# A minibinder for an archaeal GINS subunit domain

The binder covers a mixed surface on a GINS subunit domain-containing protein from Thermococci. A target helix presents a tryptophan amid charged side chains, next to a hydrophobic patch formed with a neighboring loop. Short strands and the target's N-terminal segment complete the site.

Target sequence: MFTGKALIAVKVMKPFGDWKSGDIVLVEDWKARELWEAGVVEIVDETDKIIGEIDKVIAEERESEPLTLLPEGLYERAEFYAYYLENYVRLNPRESVDTINVKLTKLANLRKKLRDLKLIRFNKILKAVMLRPNSLELLSRLAPEERRIYLQMSKIRNEWLGDA

Starting binder, 66 residues: MSELERYLERLSPLERRLLLSFIRALRGEGVRFTERQAIEGFEAEMNGKSPAASHKAFIRFLERNQ

Computed backbone of the complex, before any changes:
Amino acid sequence: MFTGKALIAVKVMKPFGDWKSGDIVLVEDWKARELWEAGVVEIVDETDKIIGEIDKVIAEERESEPLTLLPEGLYERAEFYAYYLENYVRLNPRESVDTINVKLTKLANLRKKLRDLKLIRFNKILKAVMLRPNSLELLSRLAPEERRIYLQMSKIRNEWLGDA
Amino acid sequence: MSELERYLERLSPLERRLLLSFIRALRGEGVRFTERQAIEGFEAEMNGKSPAASHKAFIRFLERNQ
């Protein structure tokens, strides 16, 4: 679900509000989705840039014992481009087979990289739950969805062990 | 008929989708808001005259007014 945590570059294809055809604007993910599905904008495909950001974070995470800081909105931006690539054919039915295959290959690569990053960070979150439940310092290093998971697991751990 | 339902009737199909997606995005942030607050926030978003400059600032505005 898109909640405005990601800004998406779009190219205006039809006049909309103060925007003119040809403009490149940044809009929130929920708005980008609706405008793209309505044919008002095209999505600027930044998938390769996002994969590069994920690869860099994976490398940093592997070299660091504590969790590193994620770029803001990284998970949300990645999920938006996965949605875009997954739905590309439906919104571009006249596109060439070659272009479609490129999009599907990008989608598979993006999902693999995102899964790899989440697994590395999840292993660190599990260790943190075992050793430092409810750490405020750790919460500052977690993405919003990771904070929810960490706090839930910490609650389960504390209930099992009789801690408050 | 609710205030939101009456408002939706005046909107184009695209505007309806945008409003409902805007509301869904607000609910995902976990803040409480009235139908009037949602309509006002949406109109500010569509007209570029948000009381706060971004969705994040609008969320903080709603939180302060709980």
């Amino acid at each position: 679900m898109f909640t405005g945590k990601a800004l998406i570059a779009v190219k205006v294809m039809k006049p909309f509000g103060d925007w003119k055809s040809g403009d490149i604007v940044l809009v929130e993910d929920w708005k980008a989705r609706e405008l793209w599905e309505a044919g008002v904008v095209e999505i600027v495909d930044e998938t390769d840039k996002i994969i590069g950001e994920i690869d860099k974070v994976i490398a940093e995470e592997r070299e660091s014992e504590p969790l590193t800081l994620l770029p803001e909105g990284l998970y949300e931006r990645a999920e938006f481009y996965a949605y875009y690539l997954e739905n590309y054919v439906r919104l571009n039915p006249r596109e060439s087979v070659d272009t479609i295959n490129v999009k599907l290959t990008k989608l598979a690569n993006l999902r693999k990289k995102l899964r790899d990053l989440k697994l590395i960070r999840f292993n660190k979150i599990l260790k943190a739950v075992m050793l430092r439940p409810n750490s405020l310092e750790l919460l500052s290093r977690l993405a919003p969805e990771e904070r929810r998971i960490y706090l839930q697991m910490s609650k389960i751990r504390n209930e099992w062990l009789g801690d408050a | 008929m609710s205030e939101l339902e009456r408002y939706l009737e005046r909107l184009s199909p695209l505007e309806r989708r945008l409003l409902l997606s805007f509301i869904r995005a607000l609910r995902g942030e976990g803040v409480r808001f009235t139908e009037r607050q949602a309509i006002e926030g949406f109109e500010a978003e569509m007209n570029g005259k948000s009381p706060a400059a971004s969705h994040k600032a609008f969320i903080r505005f709603l939180e302060r007014n709980q």

The binder's second helix lies across target Phe16, Trp30 and Glu34, while its third and fourth helices approach target Glu28 and Lys31. Each round makes one or two swaps in the parent, the best design so far, and is judged against that parent. Every structure here, like every gain, loss or tie, is estimated by computation rather than measured.

Round 1. Ala25 to Gly, in the binder's second helix, is computed to be strongly unfavorable. The alanine methyl rests against target Thr3 and Trp30, whereas glycine only grazes Phe2 and Thr3. New packing elsewhere, of binder Leu18 on Trp30 and binder Met46 on Phe16, does not compensate. Glycine probably costs both a snug contact and some helical stability, and the starting design remains the parent.

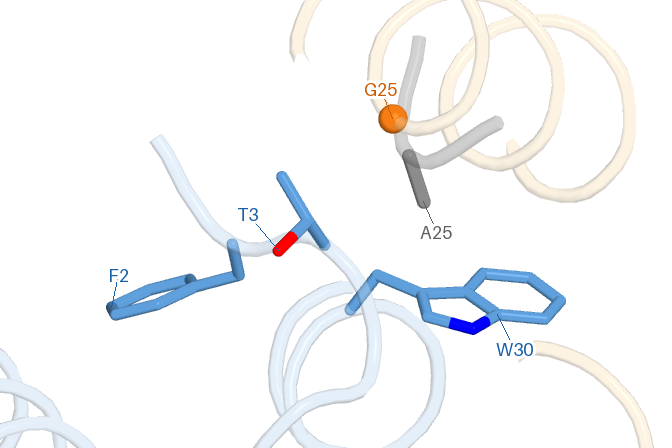
Ala25 to Gly beside target Phe2, Thr3 and Trp30, with the old side chain gray, the new one orange and target residues blue. In every panel, a dashed line is a polar contact in that particular model; the text follows the consensus of the predictions, so the two can differ.

Round 2. Glu29 to Arg in the second helix, together with Lys49 to Gly in a loop, is superior by the score. Glu29 forms a salt bridge with target Lys5; arginine instead packs along Thr3 and Lys5 and hydrogen-bonds to the Thr3 backbone. Position 49 has no lasting target contact in either form, and a salt bridge from binder Lys56 to target Glu72 disappears. Arginine's reach to the backbone is a plausible source of the gain, but the swaps are not tested separately. Both pass into the new parent.

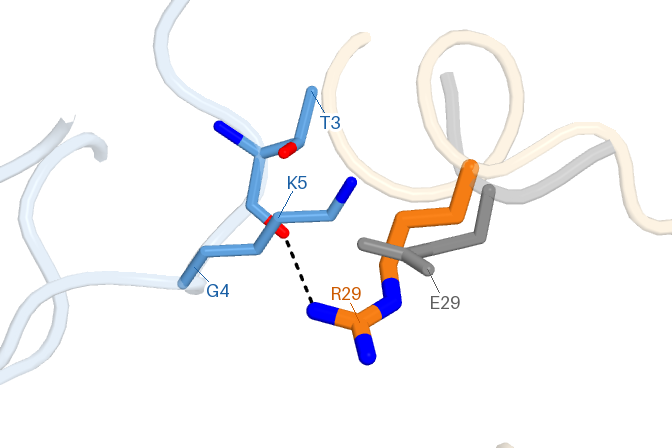
Glu29 to Arg, shown with target Thr3, Gly4 and Lys5.

Round 3. Arg17 to Val with Phe22 to Tyr, both in the second helix, is far inferior by the score. In the parent, Arg17 pairs with target Glu34 and Phe22 lies against Trp30. The variant cannot be placed on the target with confidence, so its contacts are unknown. Valine cannot form the salt bridge and tyrosine adds a hydroxyl to a nonpolar contact; either could be responsible.

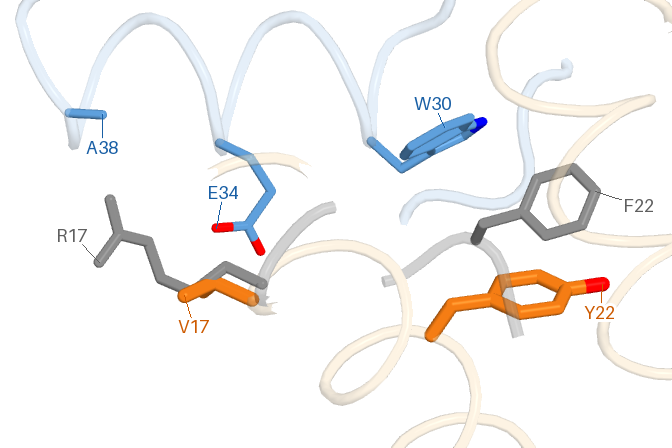
Arg17 to Val and Phe22 to Tyr, laid onto the parent's pose near target Trp30, Glu34 and Ala38.

Round 4. Ala25 to Phe, combined with His55 to Gln in the fourth helix, is expected to reduce affinity sharply. No reliable binding pose emerges. The parent fits Ala25 against target Thr3 and Trp30, where a phenyl ring may find too little room. His55 both packs against and hydrogen-bonds to target Glu28, an arrangement that glutamine may not reproduce, so the loss cannot be assigned to one swap.

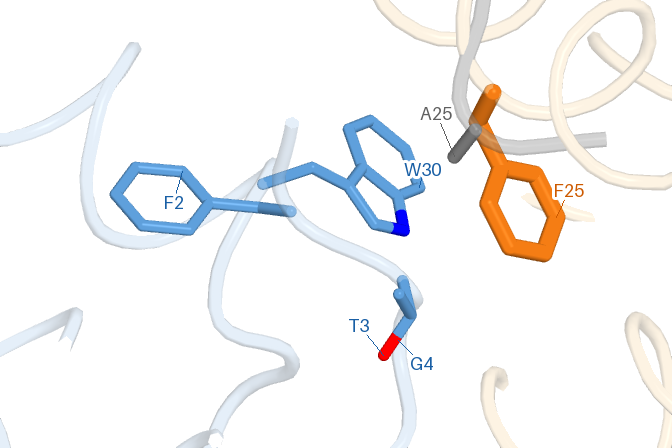
Ala25 to Phe among target Phe2, Thr3, Gly4 and Trp30.

Round 5. Glu45 to Trp, in the third helix, is computed to be unfavorable. The glutamate has a mixed environment: it touches target Trp30 and forms a salt bridge with Lys31, but lies near the like-charged Glu28. Tryptophan packs on Trp30 and Lys31 and makes no polar link. Binder Ser21, Pro51 and His55 gain packing, while Leu18 and Met46 lose their contact with Lys31. Bulk seems a poor substitute for polar bonding here, and Glu45 stays.

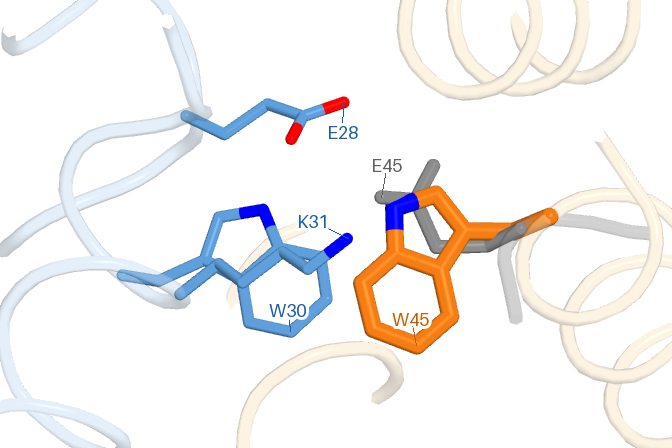
Glu45 to Trp next to target Glu28, Trp30 and Lys31.

Round 6. With Leu18 to Glu and Arg24 to Val, both in the second helix, the design is far inferior by the score. Leu18 normally nestles among target Phe16, Lys31, Glu34 and Leu35, and Arg24 pairs with Glu34 while lying close to the positive Arg33. The variant has no dependable pose. Burying a carboxylate beside Glu34 is likely to be costly, though the loss of the Arg24 salt bridge may contribute.

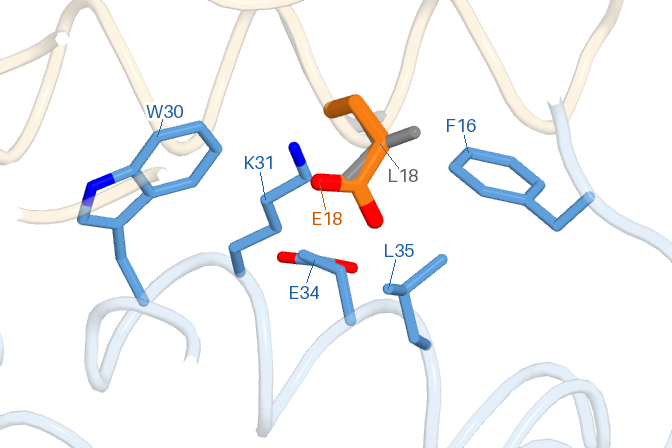
Leu18 to Glu, overlaid on the parent's pose with target Phe16, Trp30, Lys31, Glu34 and Leu35.

Round 7. Arg17 to Phe, made alone, is expected to reduce affinity greatly. The arginine's salt bridge to target Glu34 cannot be made by an aromatic ring, and the model no longer settles on a trustworthy complex. This suggests that the acidic face of the target helix calls for a positive partner, and that losing Arg17 could suffice to explain round 3.

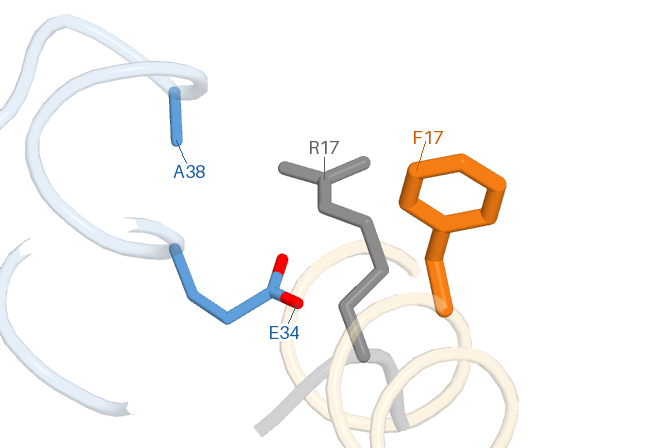
Arg17 to Phe, superimposed on the parent's pose beside target Glu34 and Ala38.

Round 8. Ala52 to Pro, in the fourth helix, leaves the score essentially unchanged. Alanine makes no persistent contact with the target, while proline reaches Leu7 on a target strand. Proline is often tolerated in the first turn of a helix, which may be why it does no harm here. The added contact brings no evident benefit, and the swap is not kept.

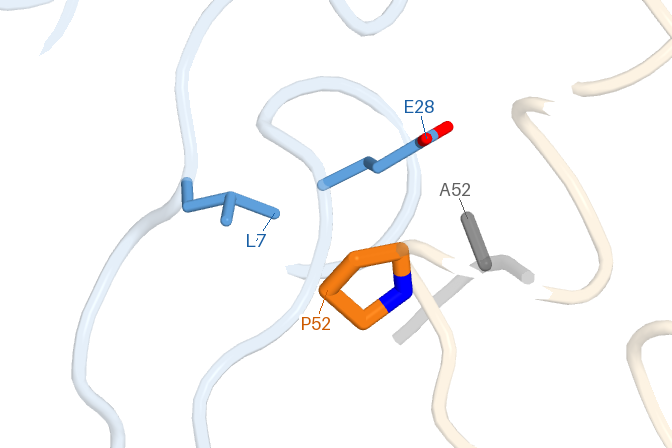
Ala52 to Pro near target Leu7 and Glu28.

Round 9. Ser21 to Val, in the middle of the second helix, is computed to be highly unfavorable. The serine sits against target Glu34 and hydrogen-bonds to both Arg33 and Glu34. With valine, the binder's position becomes uncertain. A branched, nonpolar side chain has no hydroxyl to offer and may also crowd the close approach of the two helices.

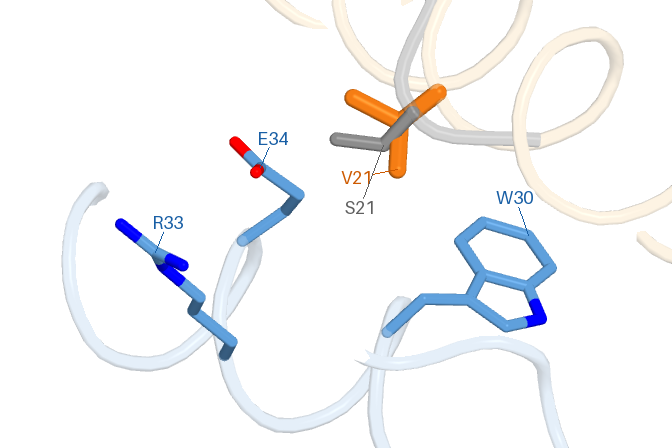
Ser21 to Val facing target Trp30, Arg33 and Glu34.

Round 10. Leu18 to Phe together with Arg29 to Met is expected to reduce affinity substantially. No credible pose is found. Phenylalanine is hydrophobic like leucine, but its wide, rigid ring may not fit between target Phe16, Lys31, Glu34 and Leu35. Methionine, meanwhile, cannot donate arginine's hydrogen bond to the target Thr3 backbone. The share of each swap is unresolved.

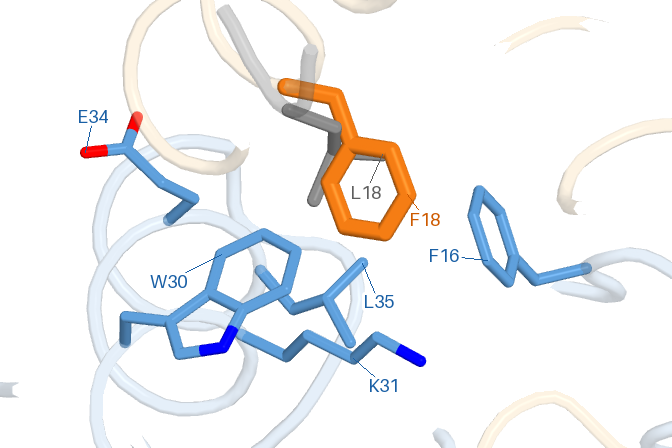
Leu18 to Phe surrounded by target Phe16, Trp30, Lys31, Glu34 and Leu35.

Round 11. Phe22 to Val with Ala25 to Thr gives a design far inferior by the score. Both parent residues pack on target Trp30, and Ala25 also touches Thr3; the variant yields no secure placement. Valine shortens one contact while threonine enlarges the other. Both also branch at the beta carbon, which tends to destabilize a helix, so poor fit and poor folding are both possible causes.

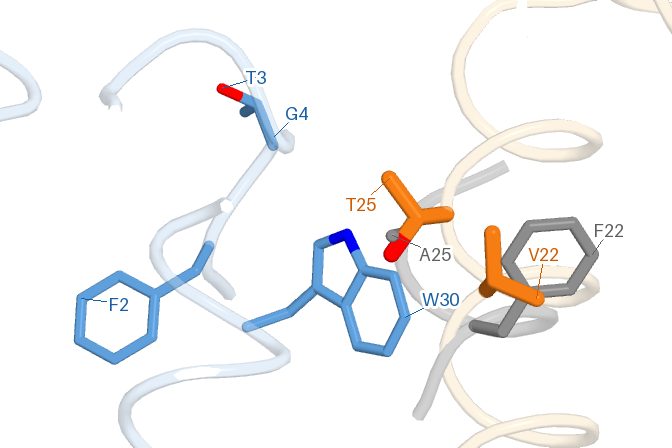
Phe22 to Val and Ala25 to Thr, with target Phe2, Thr3, Gly4 and Trp30.

Round 12. The pairing of Ser21 to His and Arg29 to Gln is computed to be very unfavorable. The parent's hydrogen bonds from Ser21 to target Arg33 and Glu34, and from Arg29 to the Thr3 backbone, have no known counterparts, because the variant's pose is unreliable. Both replacements can form hydrogen bonds, so geometry may be the difficulty: histidine is much larger than serine, and glutamine is shorter than arginine.

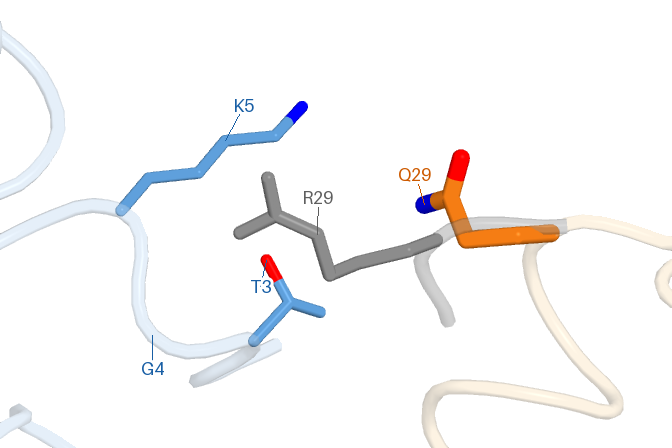
Arg29 to Gln, placed on the parent's pose near target Thr3, Gly4 and Lys5.

Round 13. Glu45 to Asn is expected to enhance affinity. The neutral amide gives up the salt bridge to target Lys31 but hydrogen-bonds to both Lys31 and Glu28, and it still packs on Trp30. A likely repulsion from Glu28 thus becomes an attraction. Binder Arg17, Ser21 and Pro51 also gain packing on target Glu34, Trp30 and Val25, respectively. Since tryptophan also removes the charge in round 5, the benefit probably depends on compact polar bonding as well. This design becomes the parent.

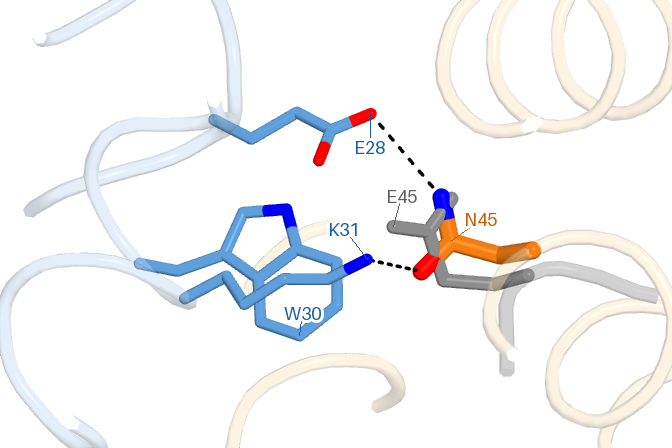
Glu45 to Asn with target Glu28, Trp30 and Lys31.

Round 14. Ala25 to Ser plus Ala52 to Pro is computed to be about neutral. Serine retains alanine's packing on target Thr3 and Trp30, and proline picks up Leu7. Elsewhere, binder His55 trades Leu7 for Trp30, Leu14 and Pro51 lose touch with target Leu35 and Val25, and Arg29 lies near the like-charged Lys5. Position 25 apparently accepts a side chain close to alanine in size. Neither swap is carried forward.

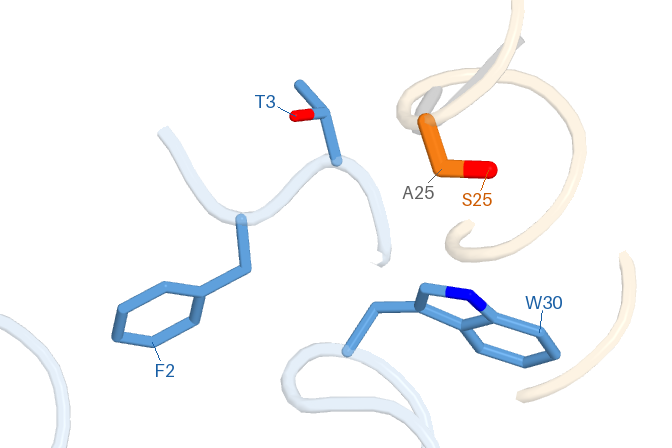
Ala25 to Ser against target Phe2, Thr3 and Trp30.

Round 15. Arg17 to Glu with Phe22 to Tyr is markedly inferior by the score. In this parent Arg17 forms salt bridges with both target Glu34 and Glu37, and Phe22 rests on Trp30. The variant has no convincing pose. Charge reversal opposite two carboxylates is the likelier culprit. Tyr22 appears only alongside a loss of Arg17, so its own effect remains unknown.

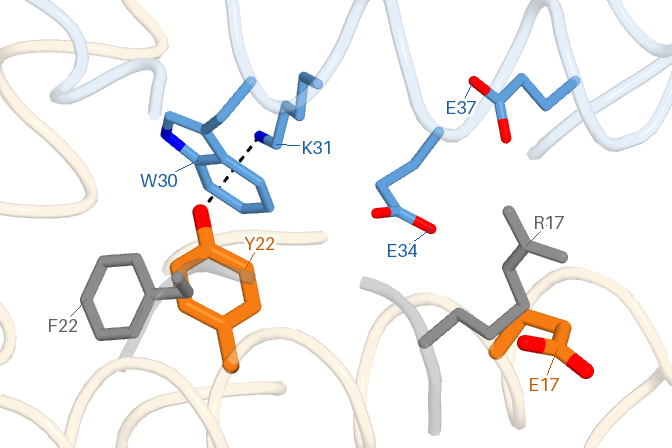
Arg17 to Glu and Phe22 to Tyr near target Trp30, Lys31, Glu34 and Glu37.

Round 16. Ala52 to Pro, now alone on the Asn45 parent, makes no appreciable difference to the score. Neither residue holds a stable target contact this time. Binder Pro51 loses its packing on Val25, and His55 loses both its packing on Leu7 and its hydrogen bond to Glu28. The contacts do not explain the tie, though it hints that this edge of the interface is forgiving. Ala52 is retained.

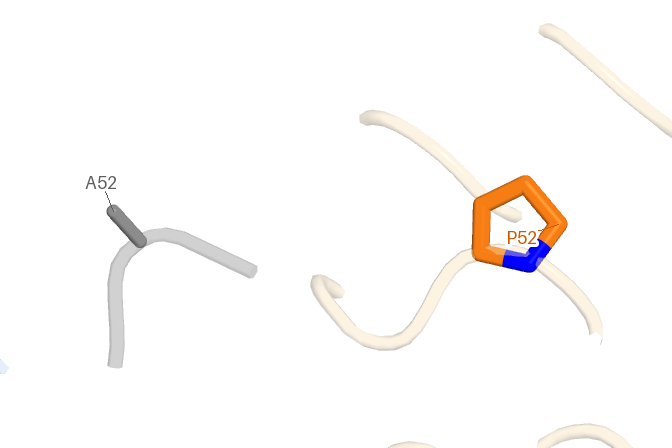
Ala52 to Pro, with the parent laid onto the new pose and no target residue close enough to draw.

Round 17. Leu18 to Ser is expected to reduce affinity severely. Leucine fills the space bounded by target Phe16, Leu35 and the aliphatic stems of Lys31 and Glu34, whereas serine merely brushes Trp30 and Glu34. A new hydrogen bond from binder Arg29 to the target Gly4 backbone does not make up the difference. This single swap points to Leu18 as a hydrophobic anchor.

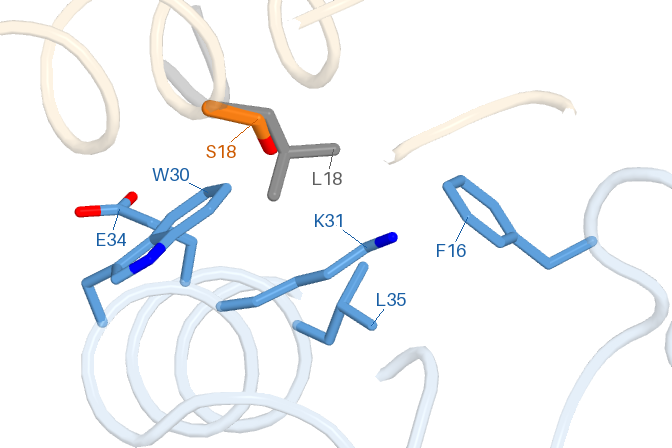
Leu18 to Ser amid target Phe16, Trp30, Lys31, Glu34 and Leu35.

Round 18. Arg17 to Ser combined with Leu18 to Glu is computed to be strongly unfavorable. No pose can be trusted. Serine cannot supply the salt bridges to target Glu34 and Glu37, and glutamate brings charge to the patch at Phe16 and Leu35. Rounds 7 and 17 show that each position is sensitive alone, so both swaps may contribute.

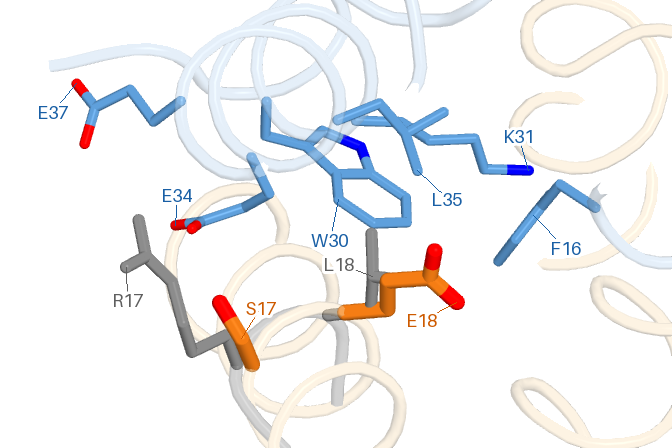
Arg17 to Ser and Leu18 to Glu, set on the parent's pose with target Phe16, Lys31, Glu34, Leu35 and Glu37.

Round 19. Leu14 to His, near the start of the second helix, is far inferior by the score. Leucine covers target Phe16, Leu35 and Ala38, extending the nonpolar contact made by Leu18. With histidine, the model cannot position the binder reliably. A flat, polar imidazole presumably suits this greasy surface poorly, and Leu14 stays.

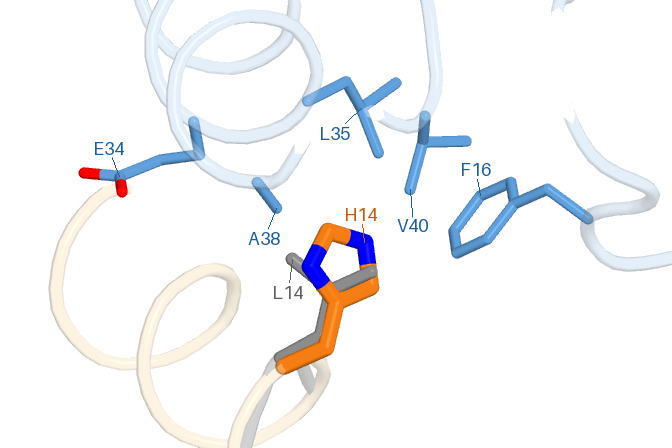
Leu14 to His beside target Phe16, Glu34, Leu35, Ala38 and Val40.

The best design overall comes from round 13 and carries Glu29 to Arg, Glu45 to Asn and Lys49 to Gly. It is far superior to the starting binder by the score, and its interface is predicted with confidence.

Final binder: MSELERYLERLSPLERRLLLSFIRALRGRGVRFTERQAIEGFEANMNGGSPAASHKAFIRFLERNQ

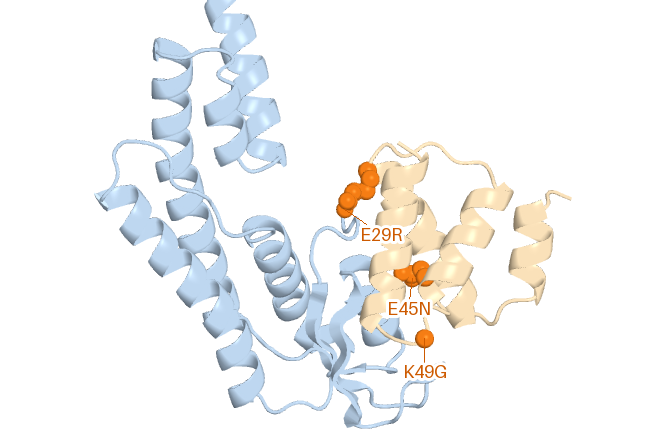
The final complex, with the target pale blue, the binder pale orange and the side chains that differ from the start as orange spheres.

The predictions favor an interface carried by the binder's second helix. Leu14 and Leu18 cover the hydrophobic patch around target Phe16 and Leu35, and polar replacements are disfavored at both. Arg17 supplies a positive charge for target Glu34 and Glu37, while Ser21 offers Glu34 a small hydrogen-bonding side chain. Phe22 packs on target Trp30, though it is never varied alone. Position 25 appears to need a small side chain, alanine or serine, against target Thr3 and Trp30.

Around this core, the predictions favor asparagine at 45, bridging target Glu28 and Lys31, over glutamate or tryptophan. Arginine at 29 reaches the target Thr3 backbone, although its benefit is inseparable from that of Gly49. Binder Met46, Pro51, His55 and Phe58 add further packing, and position 52 tolerates alanine or proline. The changes to avoid are glycine at 25, valine at 21, loss of the positive charge at 17 and, on the less direct evidence of paired swaps, larger side chains at 18, 21 and 25.